# Binder variants against a phage tail assembly chaperone

The target is a phage tail assembly chaperone from Endozoicomonadaceae.

Target sequence: MIPEDFYTKPACNTPQRLPLFTPDGKDSGEWIEVYGIDSDAYDAVRAETQRQLMSVDMSMSLAKEKALSADNSPEAFDRSIAELSRVSEDRRQIISDRELETKAALVAGWSFEKEFTQDNVKEFLRNAPTIALELDRFVSNRMNFIKKK

Starting minibinder sequence: MREEFFRLYDAVQRINGGPKYAEELFAMFESSSDPDEQEDLIFIMRLLLRRAEREERERRRRR

Computed backbone of the complex, before any changes:
């Protein structure tokens, strides 16, 4: 065997069709084309997510230091709780937004007559959570991307 | 990390009998699967405990 026999990234960079089912379980005849988890598309969106999280994690560290040094008055305590809560909410929002962004970045195309754009893909996945879960399972299973002859 | 959070929560509840912020933090911690978020929630619960202990000491002095 040679090292290339163990590569999964080239296969994951070739989109595969995920057939879609209606909410009542029928084959709709529609599909989305998706990259695998080892793809460049996944690597890029993960790197951007990490970049955004680093900034908010620094803000949290600073807010914690400030809270520890400002515990002597009721007004300072209330400000510390409010700031810590706000930064925590910002972090949750970034994670939630980036989870949807990550799923949408893995969609390379679809069969729908609606225009294929990242905004439309995000709207679809937001409103079709069962399909979003199926997408996650499909792209994580590398056997879905590895061709057999 | 779960053990630490629930220990802090129980201590706050013994002093205050269930303050509003403590219950919200408890719900957030139970719904969280993110270790970094869980650590932040432990930090905030410690601040609540510190405040609750200070208020209890002040109440006992005013008797």
């Amino acid at each position: 065997m040679i090292p290339e026999d163990f590569y999964t990234k080239p296969a994951c960079n070739t989109p595969q069709r995920l057939p879609l089912f209606t909410p009542d379980g029928k084959d709709s005849g529609e599909w989305i084309e998706v990259y695998g988890i080892d793809s460049d598309a996944y690597d890029a969106v993960r790197a951007e997510t990490q970049r955004q999280l680093m900034s908010v994690d620094m803000s949290m560290s600073l807010a914690k230091e400030k809270a520890l040094s400002a515990d002597n008055s009721p007004e300072a305590f209330d400000r510390s709780i409010a700031e810590l809560s706000r930064v925590s909410e910002d972090r949750r929002q970034i994670i939630s937004d980036r989870e949807l962004e990550t799923k949408a970045a893995l969609v390379a195309g679809w069969s729908f007559e609606k225009e294929f754009t990242q905004d439309n893909v995000k709207e679809f996945l937001r409103n079709a959570p069962t399909i979003a879960l199926e997408l996650d399972r499909f792209v994580s299973n590398r056997m879905n991307f590895i061709k057999k002859k | 990390m779960r053990e630490e959070f629930f220990r802090l929560y129980d201590a706050v509840q013994r002093i205050n009998g269930g303050p509003k912020y403590a219950e919200e933090l408890f719900a957030m911690f139970e719904s969280s699967s993110d270790p970094d978020e869980q650590e932040d929630l432990i930090f905030i619960m410690r601040l609540l405990l510190r405040r609750a202990e200070r208020e209890e000491r002040e109440r006992r002095r005013r008797r």

All structures and outcomes described here are a model's predictions, and none has been measured.

1. The first variant is E37K + F43E, with the starting design as the baseline. On the binder's third helix, E37 forms a salt bridge with target R92, and F43 lies against target K64, A67, L68 and L84. By the model, the variant is much less likely to bind, and it has no reliable placement on the target. Either replacement could be responsible, since one points a positive charge at an arginine and the other puts a carboxylate in a largely hydrophobic patch.

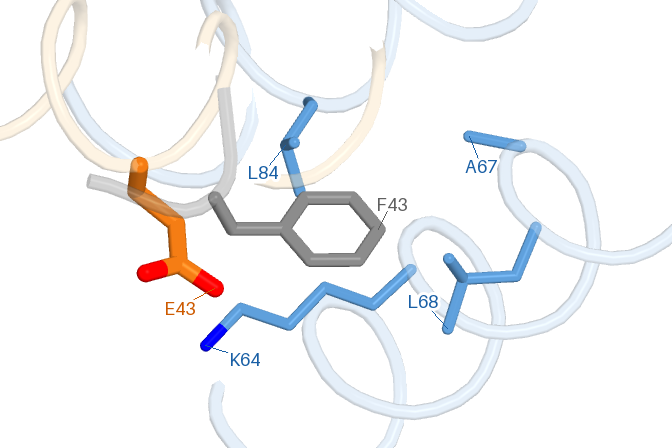
F43E beside target K64, A67, L68 and L84, with the old side chain in gray, the new one in orange and the target's residues in blue. The close-ups each come from a single predicted structure, whose polar contacts are dashed; the description keeps to bonds found in a majority of the models.

2. Y21Q changes a residue on the binder's second helix that has no consistent contact with the target. The replacement is expected to hurt. The glutamine does rest against target I81, so the contacts do not explain the loss.

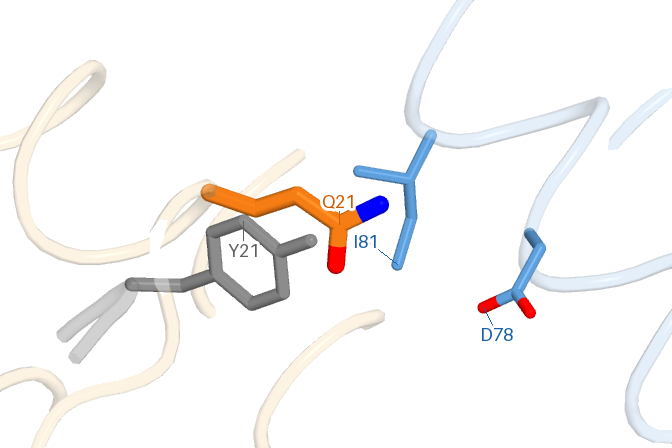
Y21Q with target D78 and I81.

3. E37Q + L47R alters the binder's salt-bridge partner for target R92 and a third-helix leucine that sits on target F77 and I81. Binding becomes far less likely in the model, which finds no convincing complex. Losing the charge pair and forcing arginine onto a nonpolar surface could both contribute.

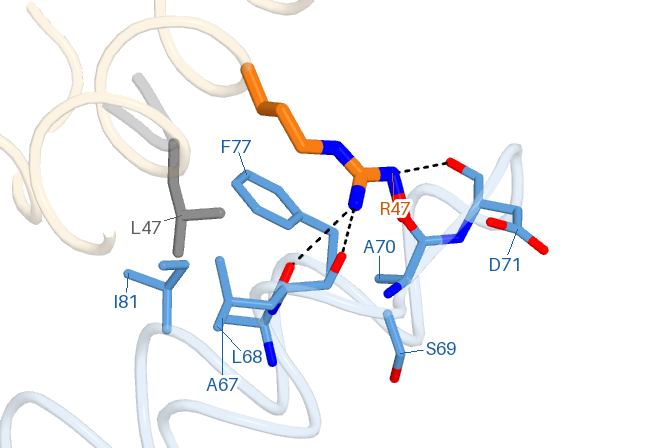
L47R with target residues A67 through D71, F77 and I81.

4. In E39K + F43L, binder E39 has no regular partner on the target, while F43 covers the patch around target L68 and L84. The pair is expected to hurt, and the binder's position becomes uncertain. Leucine may fill the patch less well than a phenyl ring, though the charge reversal at position 39 cannot be excluded as the cause.

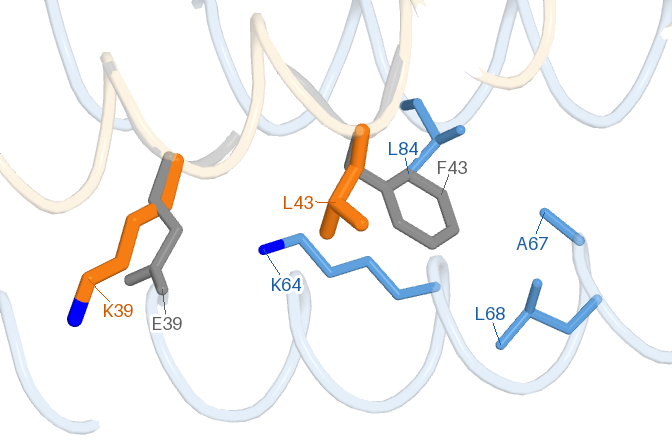
E39K + F43L laid onto the baseline's pose, with target K64, A67, L68 and L84.

5. I44W + R51S replaces two residues on the binder's third helix: I44 touches target L84, and R51 lies along target P74 and F77. The model makes this variant much less likely to bind and cannot place it with confidence. Tryptophan may crowd the interface, and serine is probably too short to cover what the arginine did.

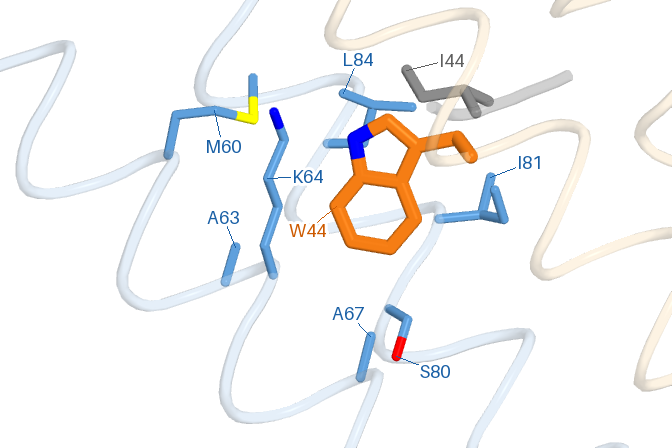
I44W among target M60, K64, I81, L84 and their neighbors.

6. L47F changes only the binder leucine that contacts target F77 and I81. It is expected to hurt badly, and no well-defined complex emerges. Because phenylalanine is also hydrophobic, the likely problem is the size or shape of its rigid ring.

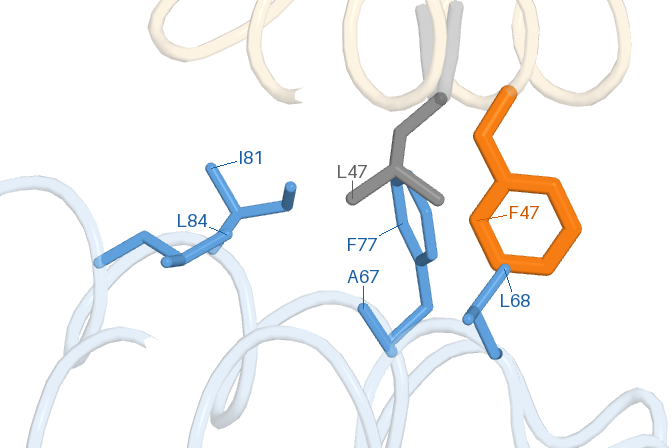
L47F with target A67, L68, F77, I81 and L84.

7. L48Q + R51Y involves binder L48, which touches target F77, and binder R51, which touches target P74 and F77. The predicted chance of binding is about the same, so the baseline stays. Both new residues keep their predecessors' partners, suggesting that these positions accept different side chains with enough reach. Elsewhere, the backbone of binder M28 gains a hydrogen bond to target R92.

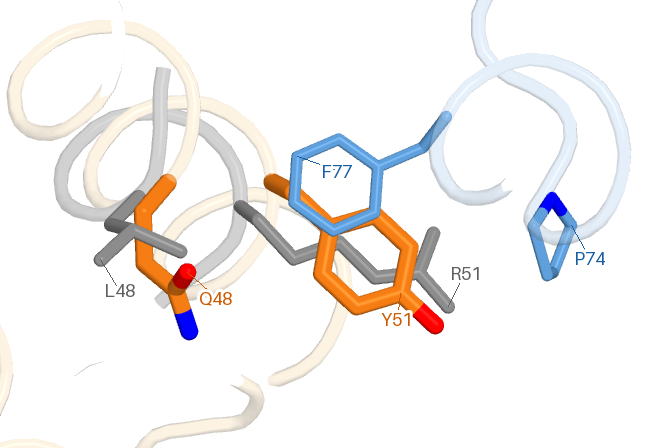
L48Q + R51Y beside target P74 and F77.

8. L47A shortens the binder side chain resting on target F77 and I81. By the model, the variant is less likely to bind, and its placement is unreliable. Alanine probably leaves a gap. Together with the phenylalanine result, this suggests a site sized for leucine, where excess bulk costs more than too little.

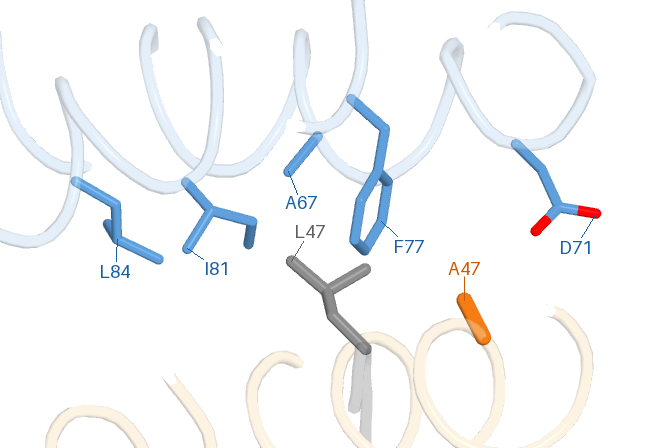
L47A with target A67, D71, F77, I81 and L84.

9. M28R replaces a methionine on the binder's second helix that only grazes target S88 and R92. This is expected to help, and the variant becomes the baseline. R28 hydrogen-bonds to target S85 and S88, lies against target E89 in a salt bridge, and bonds through its own backbone to target R92. A close approach of like charges, binder D36 and target D57, also disappears. A long, positive hydrogen-bond donor seems better suited than methionine to this polar stretch.

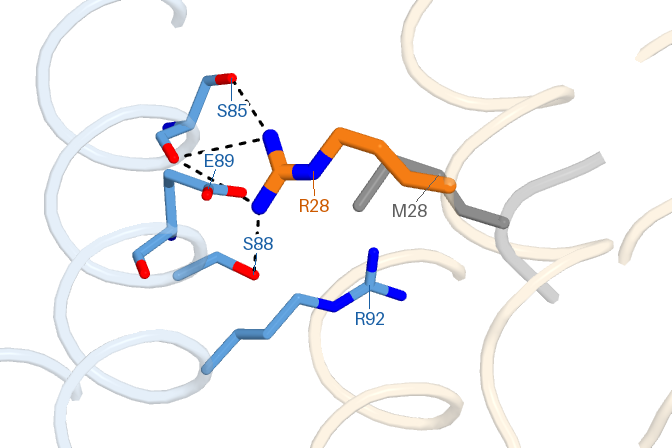
M28R with target S85, S88, E89 and R92.

10. The next variant is Y21K + L48H. In the current baseline, binder Y21 contacts target I81, and binder L48 contacts target F77 and I81. The model sees little change in the likelihood of binding, and neither replacement is kept. K21 just brushes target D78, while H48 stays on F77. Binder R28 loses its salt bridge with target E89, but binder D40 gains a hydrogen bond to target S88, so losses and gains may roughly cancel.

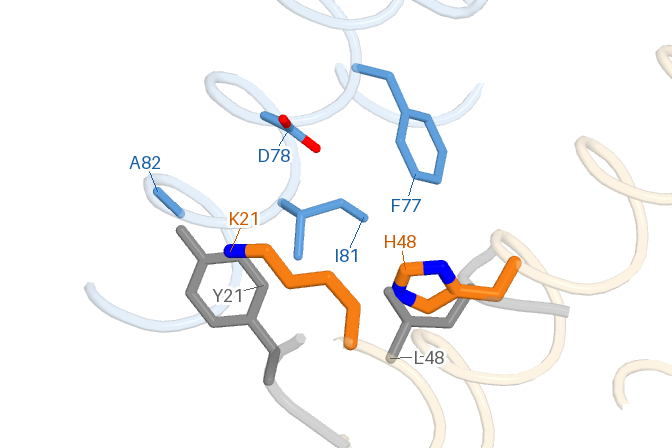
Y21K + L48H with target F77, D78, I81 and A82.

11. R54Y lies toward the end of the binder's third helix, where the arginine makes no lasting contact with the target. The variant is more likely to bind, by the model, and takes over as the baseline. Y54 settles against target P74, and binder R51 gains packing against target D78, although binder R28 gives up a hydrogen bond to target S85. Aromatic rings pack well on proline, which plausibly extends the interface at this end.

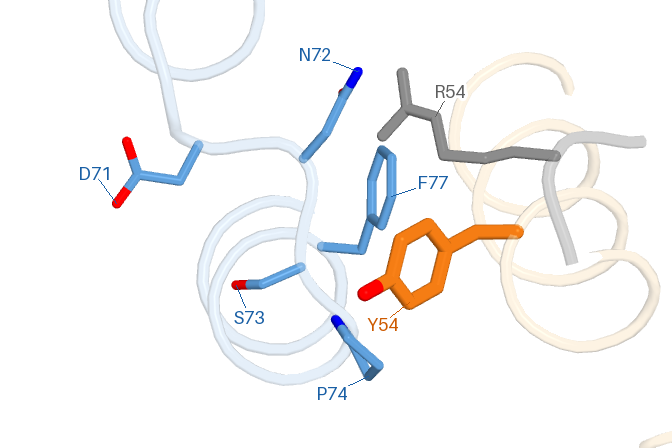
R54Y beside target D71, N72, S73, P74 and F77.

12. I44M swaps the binder's branched side chain on target L84 for a flexible one. It is expected to make little difference, and the baseline keeps isoleucine. M44 still contacts L84, while some packing shifts around binder positions 48, 50 and 51. Methionine probably offers a comparable amount of nonpolar surface.

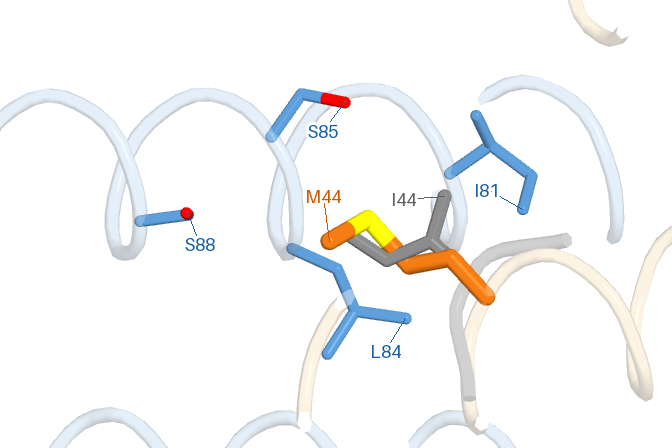
I44M with target I81, L84, S85 and S88.

13. Y21L + D40M changes binder Y21, which touches target I81, and binder D40, which lies against target M60 and forms a salt bridge with target K64. The combination is expected to hurt greatly. L21 reaches target F77 and I81, and M40 touches target M60 and S88, but methionine cannot pair with the lysine's charge. Binder R28 and S31 also lose their hydrogen bonds to target R92. The added packing apparently fails to repay the polar losses, though neither replacement can be blamed alone.

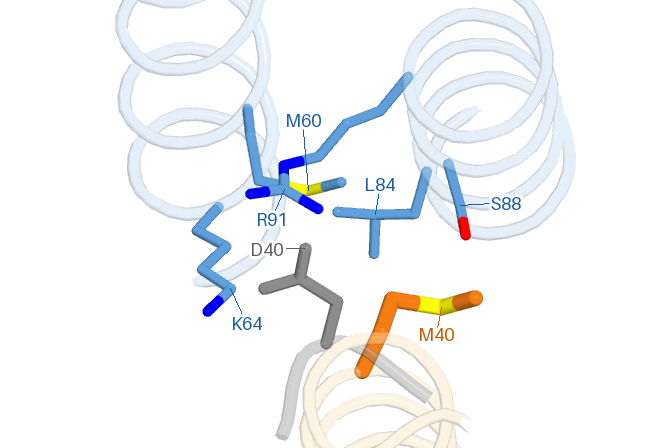
D40M with target M60, K64, L84, S88 and R91.

14. I44V removes one carbon from the binder residue that meets target L84. Binding is less likely, according to the model. Valine only skims target I81 and L84, and the hydrogen bonds from binder R28 and S31 to target R92 are lost. Since methionine is tolerated here, reach seems to matter more than branching.

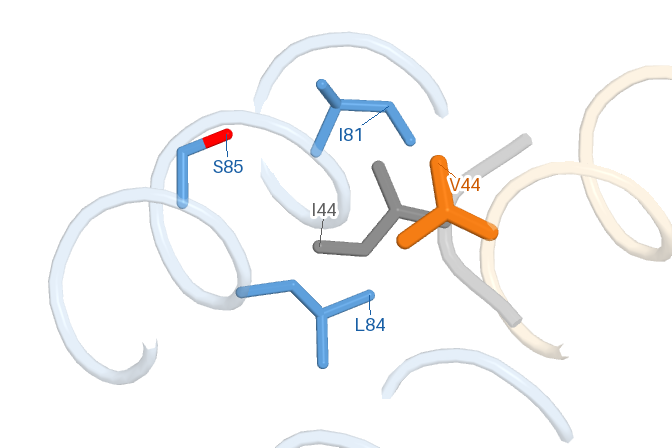
I44V beside target I81, L84 and S85.

15. Y21H + D40P again alters the binder tyrosine on target I81 and the aspartate that meets target M60 and K64. The model finds this variant far less likely to bind and gives it no dependable pose. Proline removes the charge and may distort the third helix, while histidine's share of the effect is unknown.

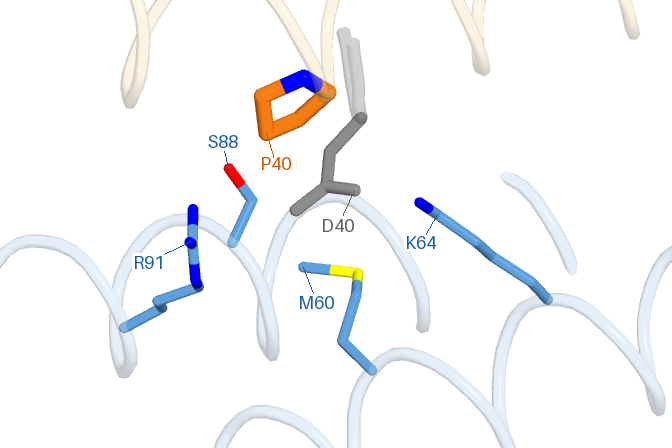
D40P with target M60, K64, S88 and R91.

16. Y21H + L47D replaces two binder residues that both lean on target I81. The pair is expected to hurt severely, and the complex is no longer well defined. Burying an aspartate against a hydrophobic surface is a likely cause, in keeping with the other replacements of L47, but Y21H may contribute too.

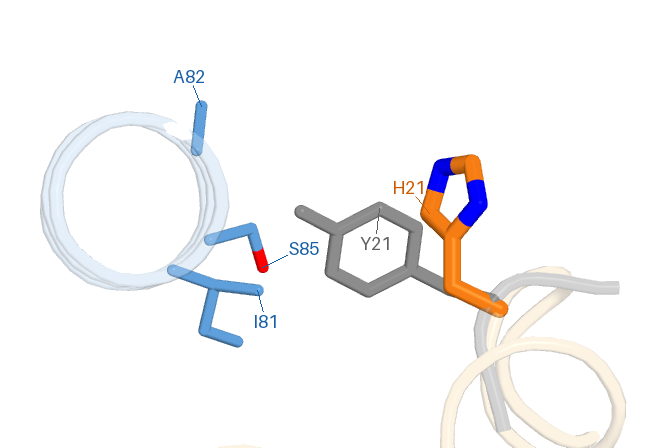
Y21H laid onto the baseline's pose, with target I81, A82 and S85.

17. E37A trims the binder glutamate that pairs with target R92. This one replacement makes binding much less likely in the model. A37 makes only glancing contact with target R91, and binder R28 and S31 lose their hydrogen bonds to R92. The glutamate may therefore both supply a salt bridge and hold R92 where other binder residues can reach it.

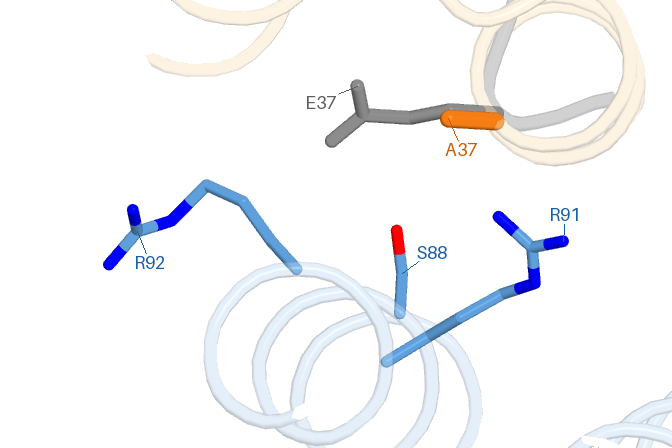
E37A beside target S88, R91 and R92.

18. D36Q + L48E changes binder D36, which forms a salt bridge with target R91, and binder L48, which rests on target I81. Together they are expected to help, and both join the baseline. Q36 lies against R91, which still has a salt bridge with binder D34, while E48 scarcely reaches I81. Target D78 loses its contacts with binder R51 but gains a salt bridge with binder K20 and a hydrogen bond with Y21, and binder I44 now also meets I81. This rearrangement may account for the gain, which cannot be assigned to either replacement alone.

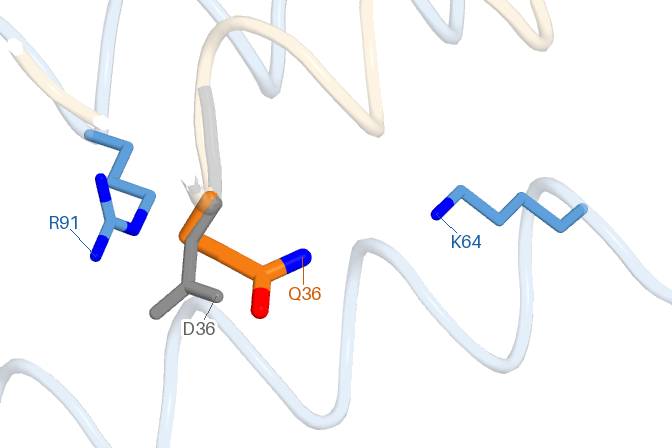
D36Q with target K64 and R91.

The best design overall carries M28R + D36Q + L48E + R54Y. By the model, it is far more likely to bind than the starting design, and its interface is predicted with confidence.

Final sequence: MREEFFRLYDAVQRINGGPKYAEELFARFESSSDPQEQEDLIFIMRLELRRAEYEERERRRRR

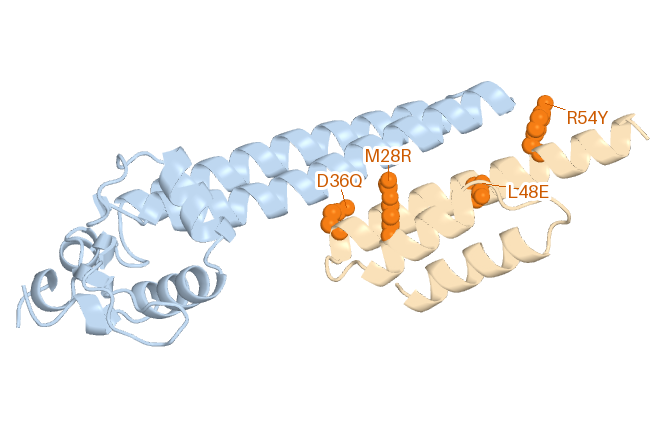
The whole final complex, with the target in pale blue, the binder in pale orange and the side chains that differ from the start as orange spheres.

The predictions favor a binder helix with a closely fitted hydrophobic center: F43 against target K64, L68 and L84, I44 against target I81 and L84, and L47 against target I81. Leucine outperforms every alternative tried at binder position 47, and position 44 accepts isoleucine or methionine but does less well with valine. Phenylalanine is the safest choice at 43, although it is only ever replaced alongside another residue.

Around that center, the model favors acidic binder residues facing the target's positive charges: most clearly E37 with target R92, and probably D40 with target K64, while D34 pairs with target R91. Tyrosine at binder position 54 is expected to help, and in the final complex it covers target N72, S73, P74 and F77. Arginine is favored at binder position 28 as well, although its side-chain contacts do not persist and only its backbone hydrogen bond to R92 remains. Binder positions 36, 48 and 51 appear more tolerant, judging from paired replacements.

The predictions argue against putting charge in the hydrophobic center, making its side chains much larger or smaller, placing proline in the contact helix, or giving up the acids at binder positions 37 and 40.